The target is heme oxygenase from Bradyrhizobium.

Target sequence: MLVGASDVTRHVGRSSSGLRERLRDATSDAHRELDAQLSAFDLTGVSGYRRFLHASAGALLPLEAALADAGVDGIFPDWPERSRSAAIATDLDRLGASAAAMVSVPPLTRSGVFGTMYVLEGSRLGAKFLLKTVADAADPRIGAATLYLRHGTGKRLWQNFLSKLESEVCDEIEVIAAARIAFAAFEQAADRA

Starting binder sequence: MEKDVDEMSKEELVEEFASGKPSAKRQKEIFEAFRRKSKNEPIESLFSKERIEKITKGKSEEEKKEIEELLEALLWYLPN

A model of the two together, with the target as the first chain:
Amino acid sequence: MLVGASDVTRHVGRSSSGLRERLRDATSDAHRELDAQLSAFDLTGVSGYRRFLHASAGALLPLEAALADAGVDGIFPDWPERSRSAAIATDLDRLGASAAAMVSVPPLTRSGVFGTMYVLEGSRLGAKFLLKTVADAADPRIGAATLYLRHGTGKRLWQNFLSKLESEVCDEIEVIAAARIAFAAFEQAADRA
Amino acid sequence: MEKDVDEMSKEELVEEFASGKPSAKRQKEIFEAFRRKSKNEPIESLFSKERIEKITKGKSEEEKKEIEELLEALLWYLPN
């Protein structure tokens, strides 16, 4: 088309190229609620920063395990460059933190992998805002535990993820549902901290 | 001397944000001003080719990558 410019124009709001916008809109409330919960952590103190990482690991670890179980490395060949479980575990160890209490997450479908990755890769964008606060913290233990927040810096992981998301044929309902579950996992983990 | 964020254009806000120079407090002020100025703006217009070219004019490739990623971060936090 070849399939005609007019067909493309009429379907812009329904095409894979518009999925990012529809996904953003469909998850905006969950995202706003999570941001409010995460804002309660005082990242300028070691105790608050440790609790933030501990809460974050409580969702990240089971979500990444679910991605692995769903075969994410066959869908995203660069998955080893995206996985942050080792980074956050190392940061927690450096801060003397106990093992994170993991939330329960359901198995993922293929479309669910994309919804889950949307939330995880989006959280990488959020880390950019947090790094400035953490870098200004006086306690050097905080600055020594930023493998998670700095992970993937300079690698354009978000842009490459979006390109793949928008080129794939997915069940959009499953993508949105999985993204909402991923946001809820972070909310539950933050609530328990 | 820091310019009042409400007197800055969206392009100026993104440029200062992307510079990495603002304190955490200034960064938050810039972000909130950008959200206020963009509240009713369609997402597509925030990433117009002309706007991106204006913001990135004269920047190194590394700087351009950082600016583009920070625009994505701003978009990530612009709820409906």

All structures and binding effects described here are inferred by computation, not observed in experiments.

The first design makes the mutation Trp76Asn in the starting binder, our initial reference. Trp76, on binder helix 5, lies against the target's His31, Tyr118, Gly122, Leu125, Trp158 and Phe183, and hydrogen bonds to His31 and the Gly122 backbone. Modeling suggests that, upon Trp76Asn, the binder loses a great deal of affinity. No reliable pose emerges, probably because a small amide cannot fill the largely hydrophobic pocket that holds the indole. Trp76 stays.

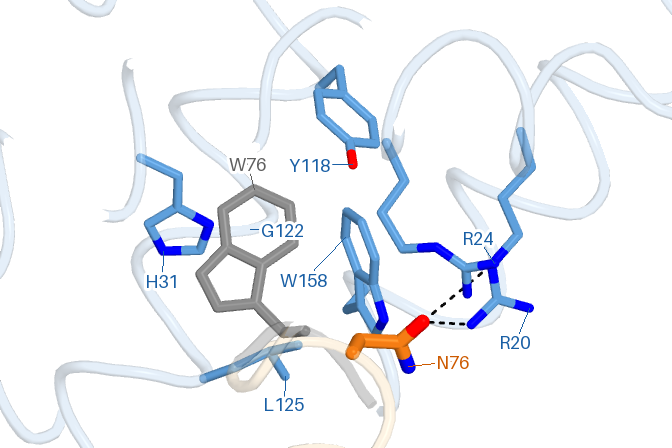
Trp76Asn, with the old side chain in gray, the new one in orange, and target residues including His31, Tyr118 and Trp158 in blue. Only one of the repeated predictions is pictured each time, with dashes for its possible hydrogen bonds; the discussion ignores those that don't recur across predictions.

Glu69Asp shortens a helix 5 side chain that rests on target Lys128 and forms a salt bridge with it. The mutation boosts predicted affinity, and this design becomes the reference. Asp69 still touches Lys128, but now pairs with target Arg156 and hydrogen bonds to Gln159. The charge is unchanged, so the shorter reach seems to suit this site.

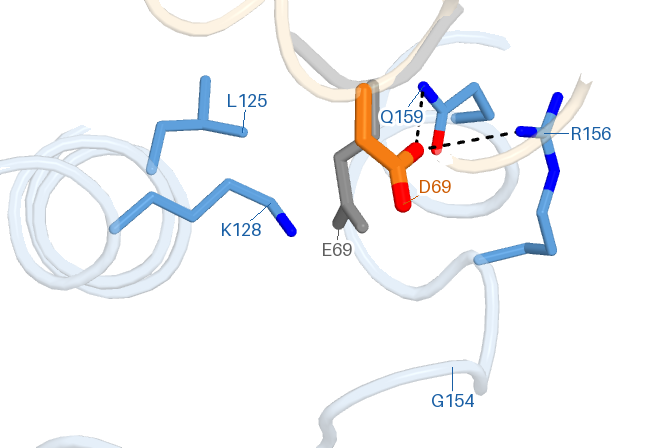
Glu69Asp among target Lys128, Arg156 and Gln159.

Leu75Ser/Pro79Ile alters helix 5 and the loop after it. Binder Leu75 leans on target Arg20 and Arg24, with a backbone hydrogen bond to the latter, while Pro79 only grazes Arg24. Summed up briefly, the prediction is much worse, and the reference stands. The variant cannot be placed on the target with confidence. Lost nonpolar contact or a floppier tail could be responsible, but the two cannot be separated.

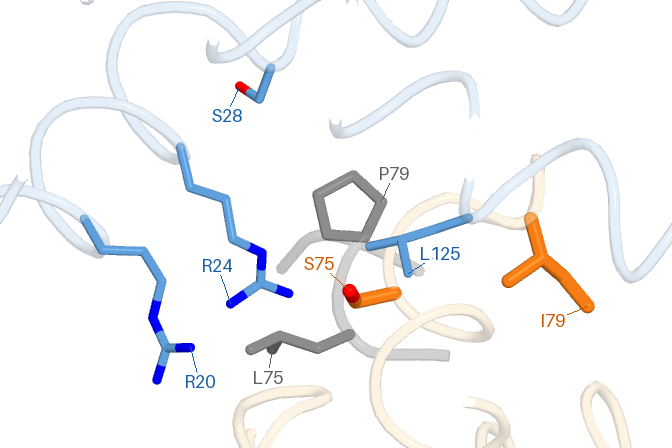
Leu75Ser/Pro79Ile laid onto the earlier design's pose, with target Arg20, Arg24 and Ser28.

Pro22Ala/Glu68Lys replaces a loop proline whose backbone hydrogen bonds to target Lys132, and a helix 5 glutamate paired with target Arg156. Checked in silico, it looks like a downgrade, and neither mutation is kept. Ala22 hardly reaches Lys132, and Lys68 finds no lasting partner. Reversing a charge beside an arginine is a plausible cause, though losing the rigid proline may also matter.

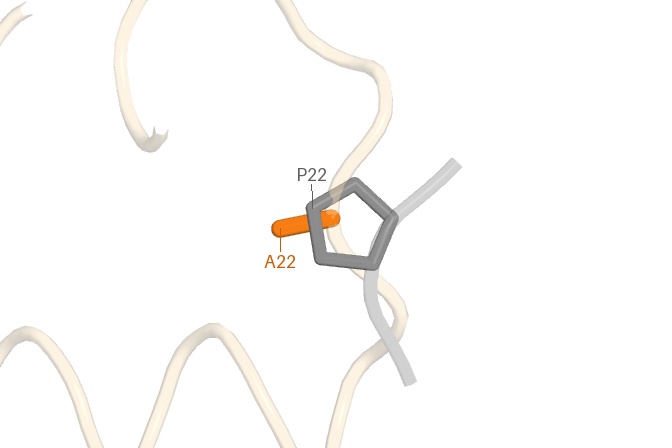
Pro22Ala, with no target residue near enough to be drawn.

Lys65Ile changes a helix 5 lysine that lies against target Arg156. This variant gives a predicted affinity gain and becomes the reference. Ile65 touches both Gly154 and Arg156 in the target loop, and binder Glu61 gains a salt bridge to Arg156, although some polar contacts lapse elsewhere. Isoleucine probably helps by offering a nonpolar surface without setting a positive charge beside the arginine.

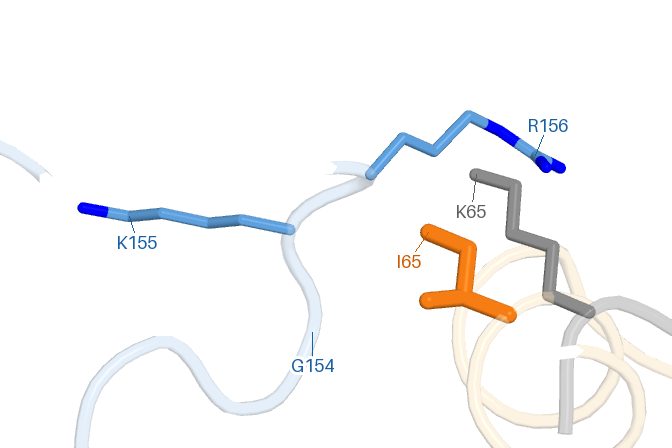
Lys65Ile beside target Gly154, Lys155 and Arg156.

Leu70Phe enlarges a helix 5 residue in contact with target Lys128. It is expected to leave binding about as it is, so the reference keeps leucine. Phe70 only brushes target Phe129, which suggests that the ring adds little useful surface.

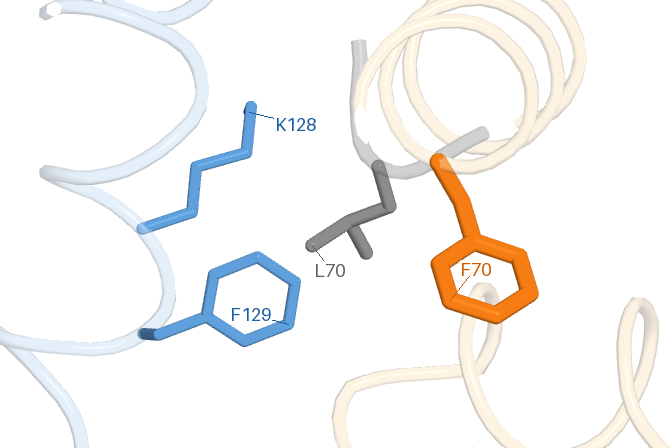
Leu70Phe near target Lys128 and Phe129.

Ile65Arg replaces the isoleucine resting on target Gly154 and Arg156. Modeling suggests that the binder loses much of its affinity, and Ile65 is retained. Arg65 still touches Arg156, bringing like charges together, and the salt bridge from binder Glu61 disappears. Both lysine and arginine rank below isoleucine here, consistent with repulsion from this basic target loop.

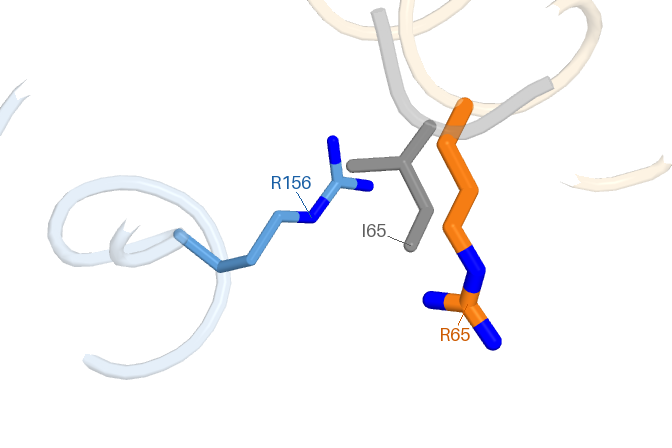
Ile65Arg and target Arg156, with the old binder laid onto the new pose.

Leu70Ala/Tyr77Asn shrinks two helix 5 residues: Leu70 contacts target Lys128, and Tyr77 spans target His31, Asp35, Gly126 and Phe129. The pair boosts computed affinity, and both mutations enter the reference. Ala70 scarcely meets Lys128 and Asn77 keeps only Phe129, while binder Phe17 and Ala73 settle against Lys128 and binder Phe47 reaches target Arg20. Less bulk may let the binder seat differently, but neither mutation can be credited alone.

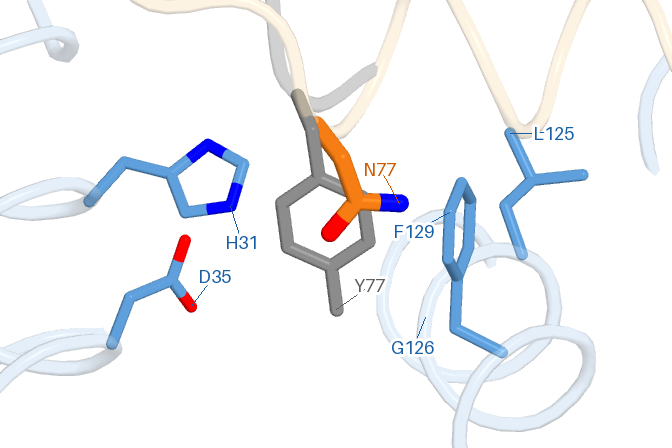
Tyr77Asn with target His31, Asp35, Gly126 and Phe129.

Asn77Asp puts a charge on the binder residue touching target Phe129. In two words, the predicted result is far worse, so Asn77 stays. Asp77 makes only glancing contact with target His31, Arg32 and Asp35, and binder Trp76 loses its hydrogen bond to the Gly122 backbone. Since the shape hardly changes, the likely problem is a carboxylate near acidic Asp35, which may also unsettle the neighboring tryptophan.

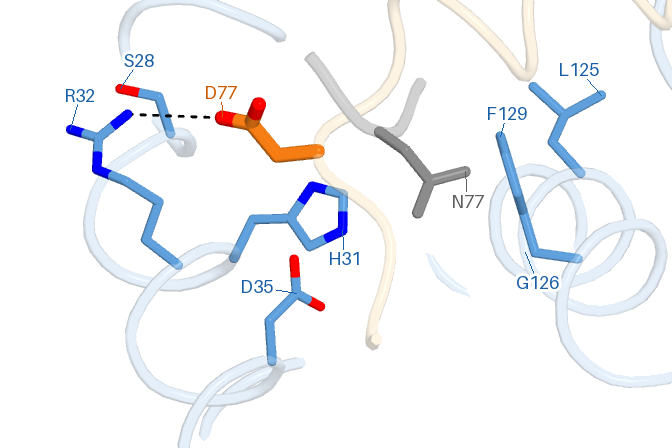
Asn77Asp with target His31, Arg32, Asp35 and Phe129.

Asp69Asn neutralizes a residue that, in the current reference, only skims target Leu125, Lys128, Lys155 and Gln159. Checked in silico, it looks like an upgrade, and it becomes the reference. Asn69 hydrogen bonds to Gln159 and the Lys155 backbone, and binder Ile65 gains contact with target Gly154 and Lys155. A compact, neutral polar group may fit best here: it costs less to desolvate than a carboxylate and can also donate hydrogen bonds.

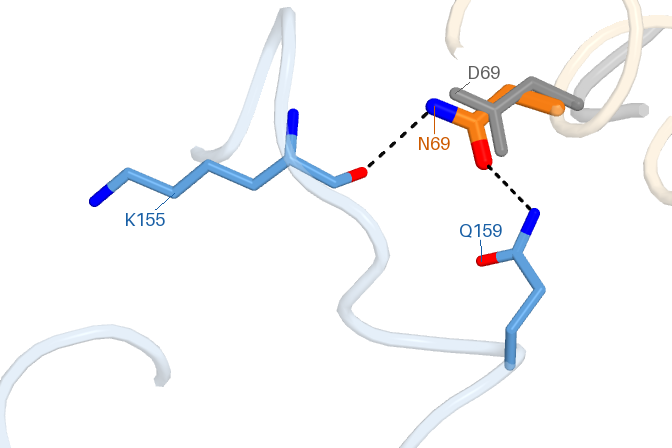
Asp69Asn beside target Lys155 and Gln159.

Ala73Ser/Leu74Tyr changes neighbors on helix 5, where Ala73 sits against target Leu125 and Lys128 and Leu74 against target Phe129. The variant gives a large predicted affinity loss and is set aside. Ser73 keeps its contacts and adds a hydrogen bond to the Leu125 backbone, but Tyr74 has no stable contact with the target. Burying a hydroxyl or giving up the leucine's packing could each outweigh the new bond.

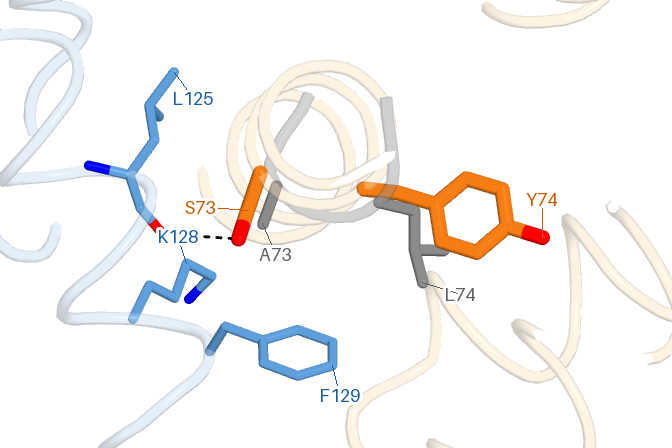
Ala73Ser/Leu74Tyr with target Leu125, Lys128 and Phe129.

Phe47Gln replaces a helix 3 ring lying against target Arg20. It is expected to leave binding essentially unchanged, and the reference keeps Phe47. Gln47 hydrogen bonds to the same arginine, apparently trading packing for a polar contact of similar worth.

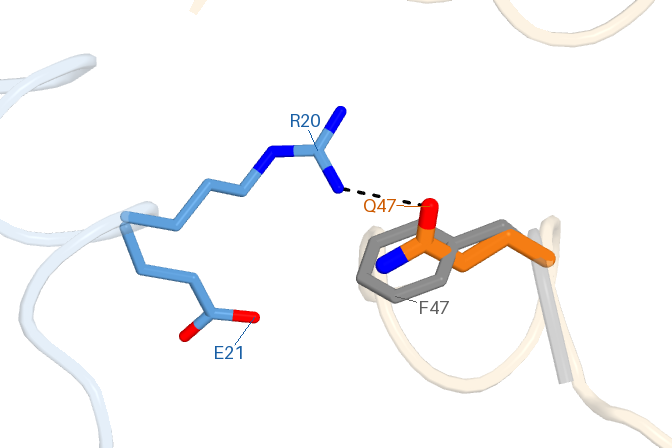
Phe47Gln near target Arg20 and Glu21.

Ala24Leu/Trp76His changes a helix 2 alanine touching target Thr133, along with the tryptophan in the target's pocket. The pair compromises predicted affinity and is not kept. Leu24 only grazes target Lys132 and Thr133. His76 still meets Tyr118, Gly122, Leu125 and Trp158 in the pocket, but lacks the tryptophan's hydrogen bonds and its contact with His31 and Phe183. An underfilled pocket is the likely cost, although Leu24 may contribute.

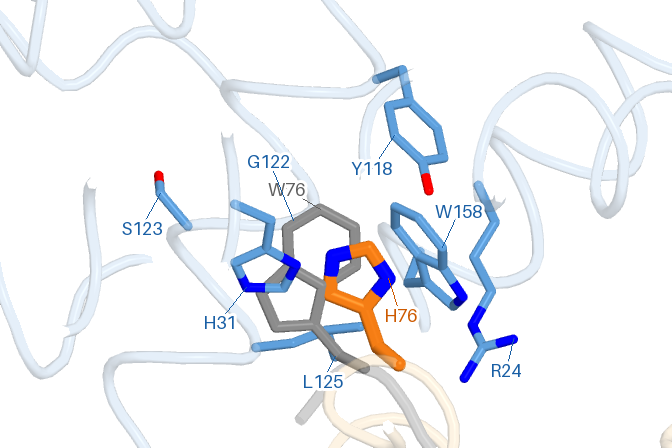
Trp76His among target His31, Tyr118, Gly122, Leu125 and Trp158.

Glu66Asn removes a helix 5 charge that forms a salt bridge with target Lys128. In a word, the prediction is neutral, and Glu66 stays. Asn66 has only a faint contact with target Gly154. The bridge thus seems to add little, as is common when water competes for surface charges.

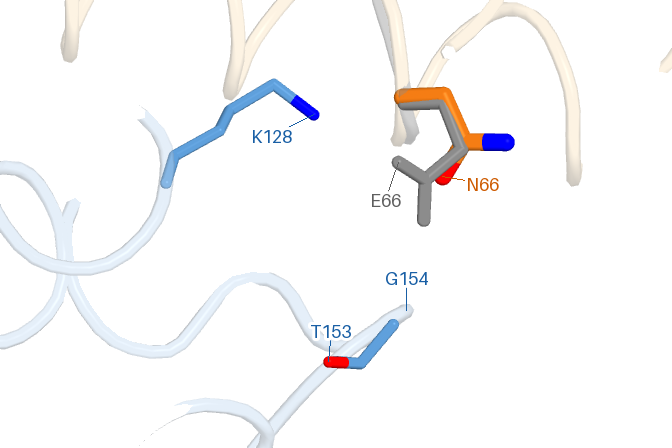
Glu66Asn with target Lys128, Thr153 and Gly154.

Asn69Asp/Trp76Phe replaces the amide bonded to target Lys155 and Gln159, and the indole bonded to target His31 and Gly122. Checked in silico, it looks like a severe downgrade, and the reference holds. Asp69 touches target Lys128 and keeps the Gln159 bond but loses the one to Lys155. Phe76 retains most pocket contacts, without hydrogen bonds or Phe183. Aspartate has already ranked below asparagine at position 69, so the smaller ring probably explains only part of the loss.

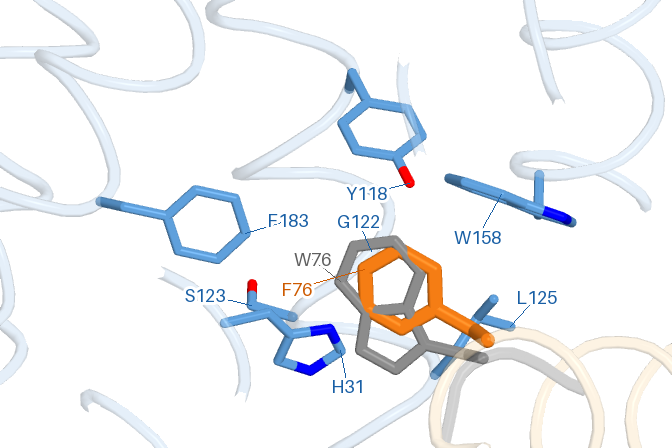
Trp76Phe among target His31, Tyr118, Trp158 and Phe183.

Phe47Ile/Asn69Ser changes the ring on target Arg20 and, again, the amide bonded to target Lys155 and Gln159. This variant gives predicted parity in affinity and is not adopted. Both new side chains make only marginal contact, while binder Ala73 gains target Phe129. Unless these other changes compensate, being small and uncharged may matter more at position 69 than any particular hydrogen bond.

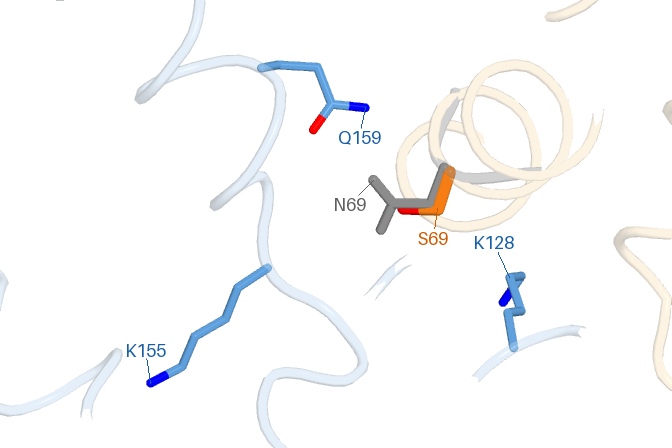
Asn69Ser near target Lys128, Lys155 and Gln159.

Phe47Val/Leu75Val trims the ring on target Arg20 and the leucine whose backbone hydrogen bonds to target Arg24. The pair is expected to improve binding, and this design becomes the reference. Val47 scarcely reaches Arg20, and Val75 keeps the same backbone bond. The contacts do not explain the gain, and neither mutation is tested alone.

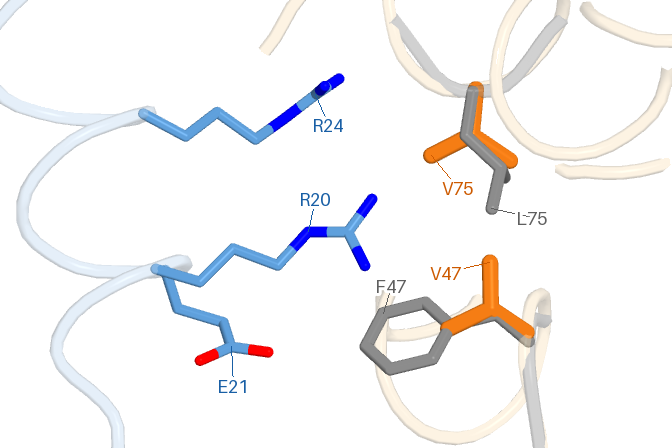
Phe47Val/Leu75Val with target Arg20, Glu21 and Arg24.

Ala73Met/Asn77Asp alters the alanine against target Leu125 and Lys128 and the asparagine against target Phe129. Modeling suggests that the binder loses affinity, so the reference is unchanged. Met73 lies on Leu125 and Phe129, while binder Leu74 loses its Phe129 contact. Asp77 hydrogen bonds to target His31 but sits close to the like charge of Asp35. Repulsion would agree with the result for Asn77Asp alone; the methionine's own effect remains unknown.

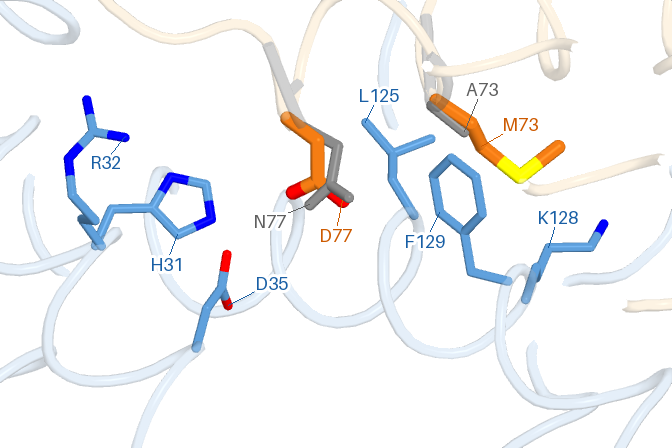
Ala73Met/Asn77Asp with target His31, Asp35, Leu125 and Phe129.

The best design overall carries Phe47Val/Lys65Ile/Glu69Asn/Leu70Ala/Leu75Val/Tyr77Asn relative to the start. It is predicted to bind far better than the starting binder, and its interface is modeled with confidence.

Final binder sequence: MEKDVDEMSKEELVEEFASGKPSAKRQKEIFEAFRRKSKNEPIESLVSKERIEKITKGKSEEEKIEIENALEALVWNLPN

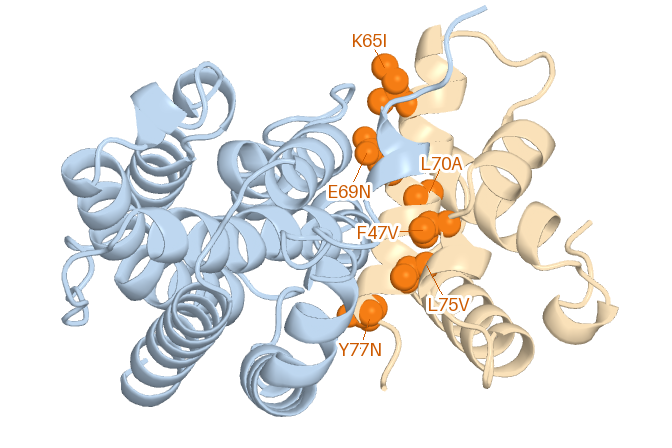
The whole final complex, with the target in pale blue, the binder in pale orange, and side chains that differ from the start as orange spheres.

The predictions favor an interface carried by binder helix 5 and anchored by Trp76, whose indole both fills the target's pocket and hydrogen bonds within it. Every design that replaces it ranks lower. Nearby, binder Glu72 pairs with target Arg20 and hydrogen bonds to Trp158, though it is never varied. Binder Ala73 and Leu74, with Phe17 and Phe31, cover target Leu125, Lys128 and Phe129 with nonpolar side chains.

Facing the target loop from Gly154 to Arg156, the predictions favor a nonpolar residue such as isoleucine at binder position 65 and a small, neutral polar one such as asparagine at 69, with Glu61 and Glu68 supplying partners for Arg156. Asparagine is preferred to aspartate at binder position 77. Positions 47, 66 and 70 are more forgiving, and the smaller residues at 47, 70 and 75 are supported only in the pairs tested.

The changes to avoid, by these predictions, are a positive charge near target Arg156, a negative charge near target Asp35, and a smaller side chain at binder position 76. Polar replacements at binder positions 73 to 75 also call for caution, although the evidence against them comes only from combined mutations.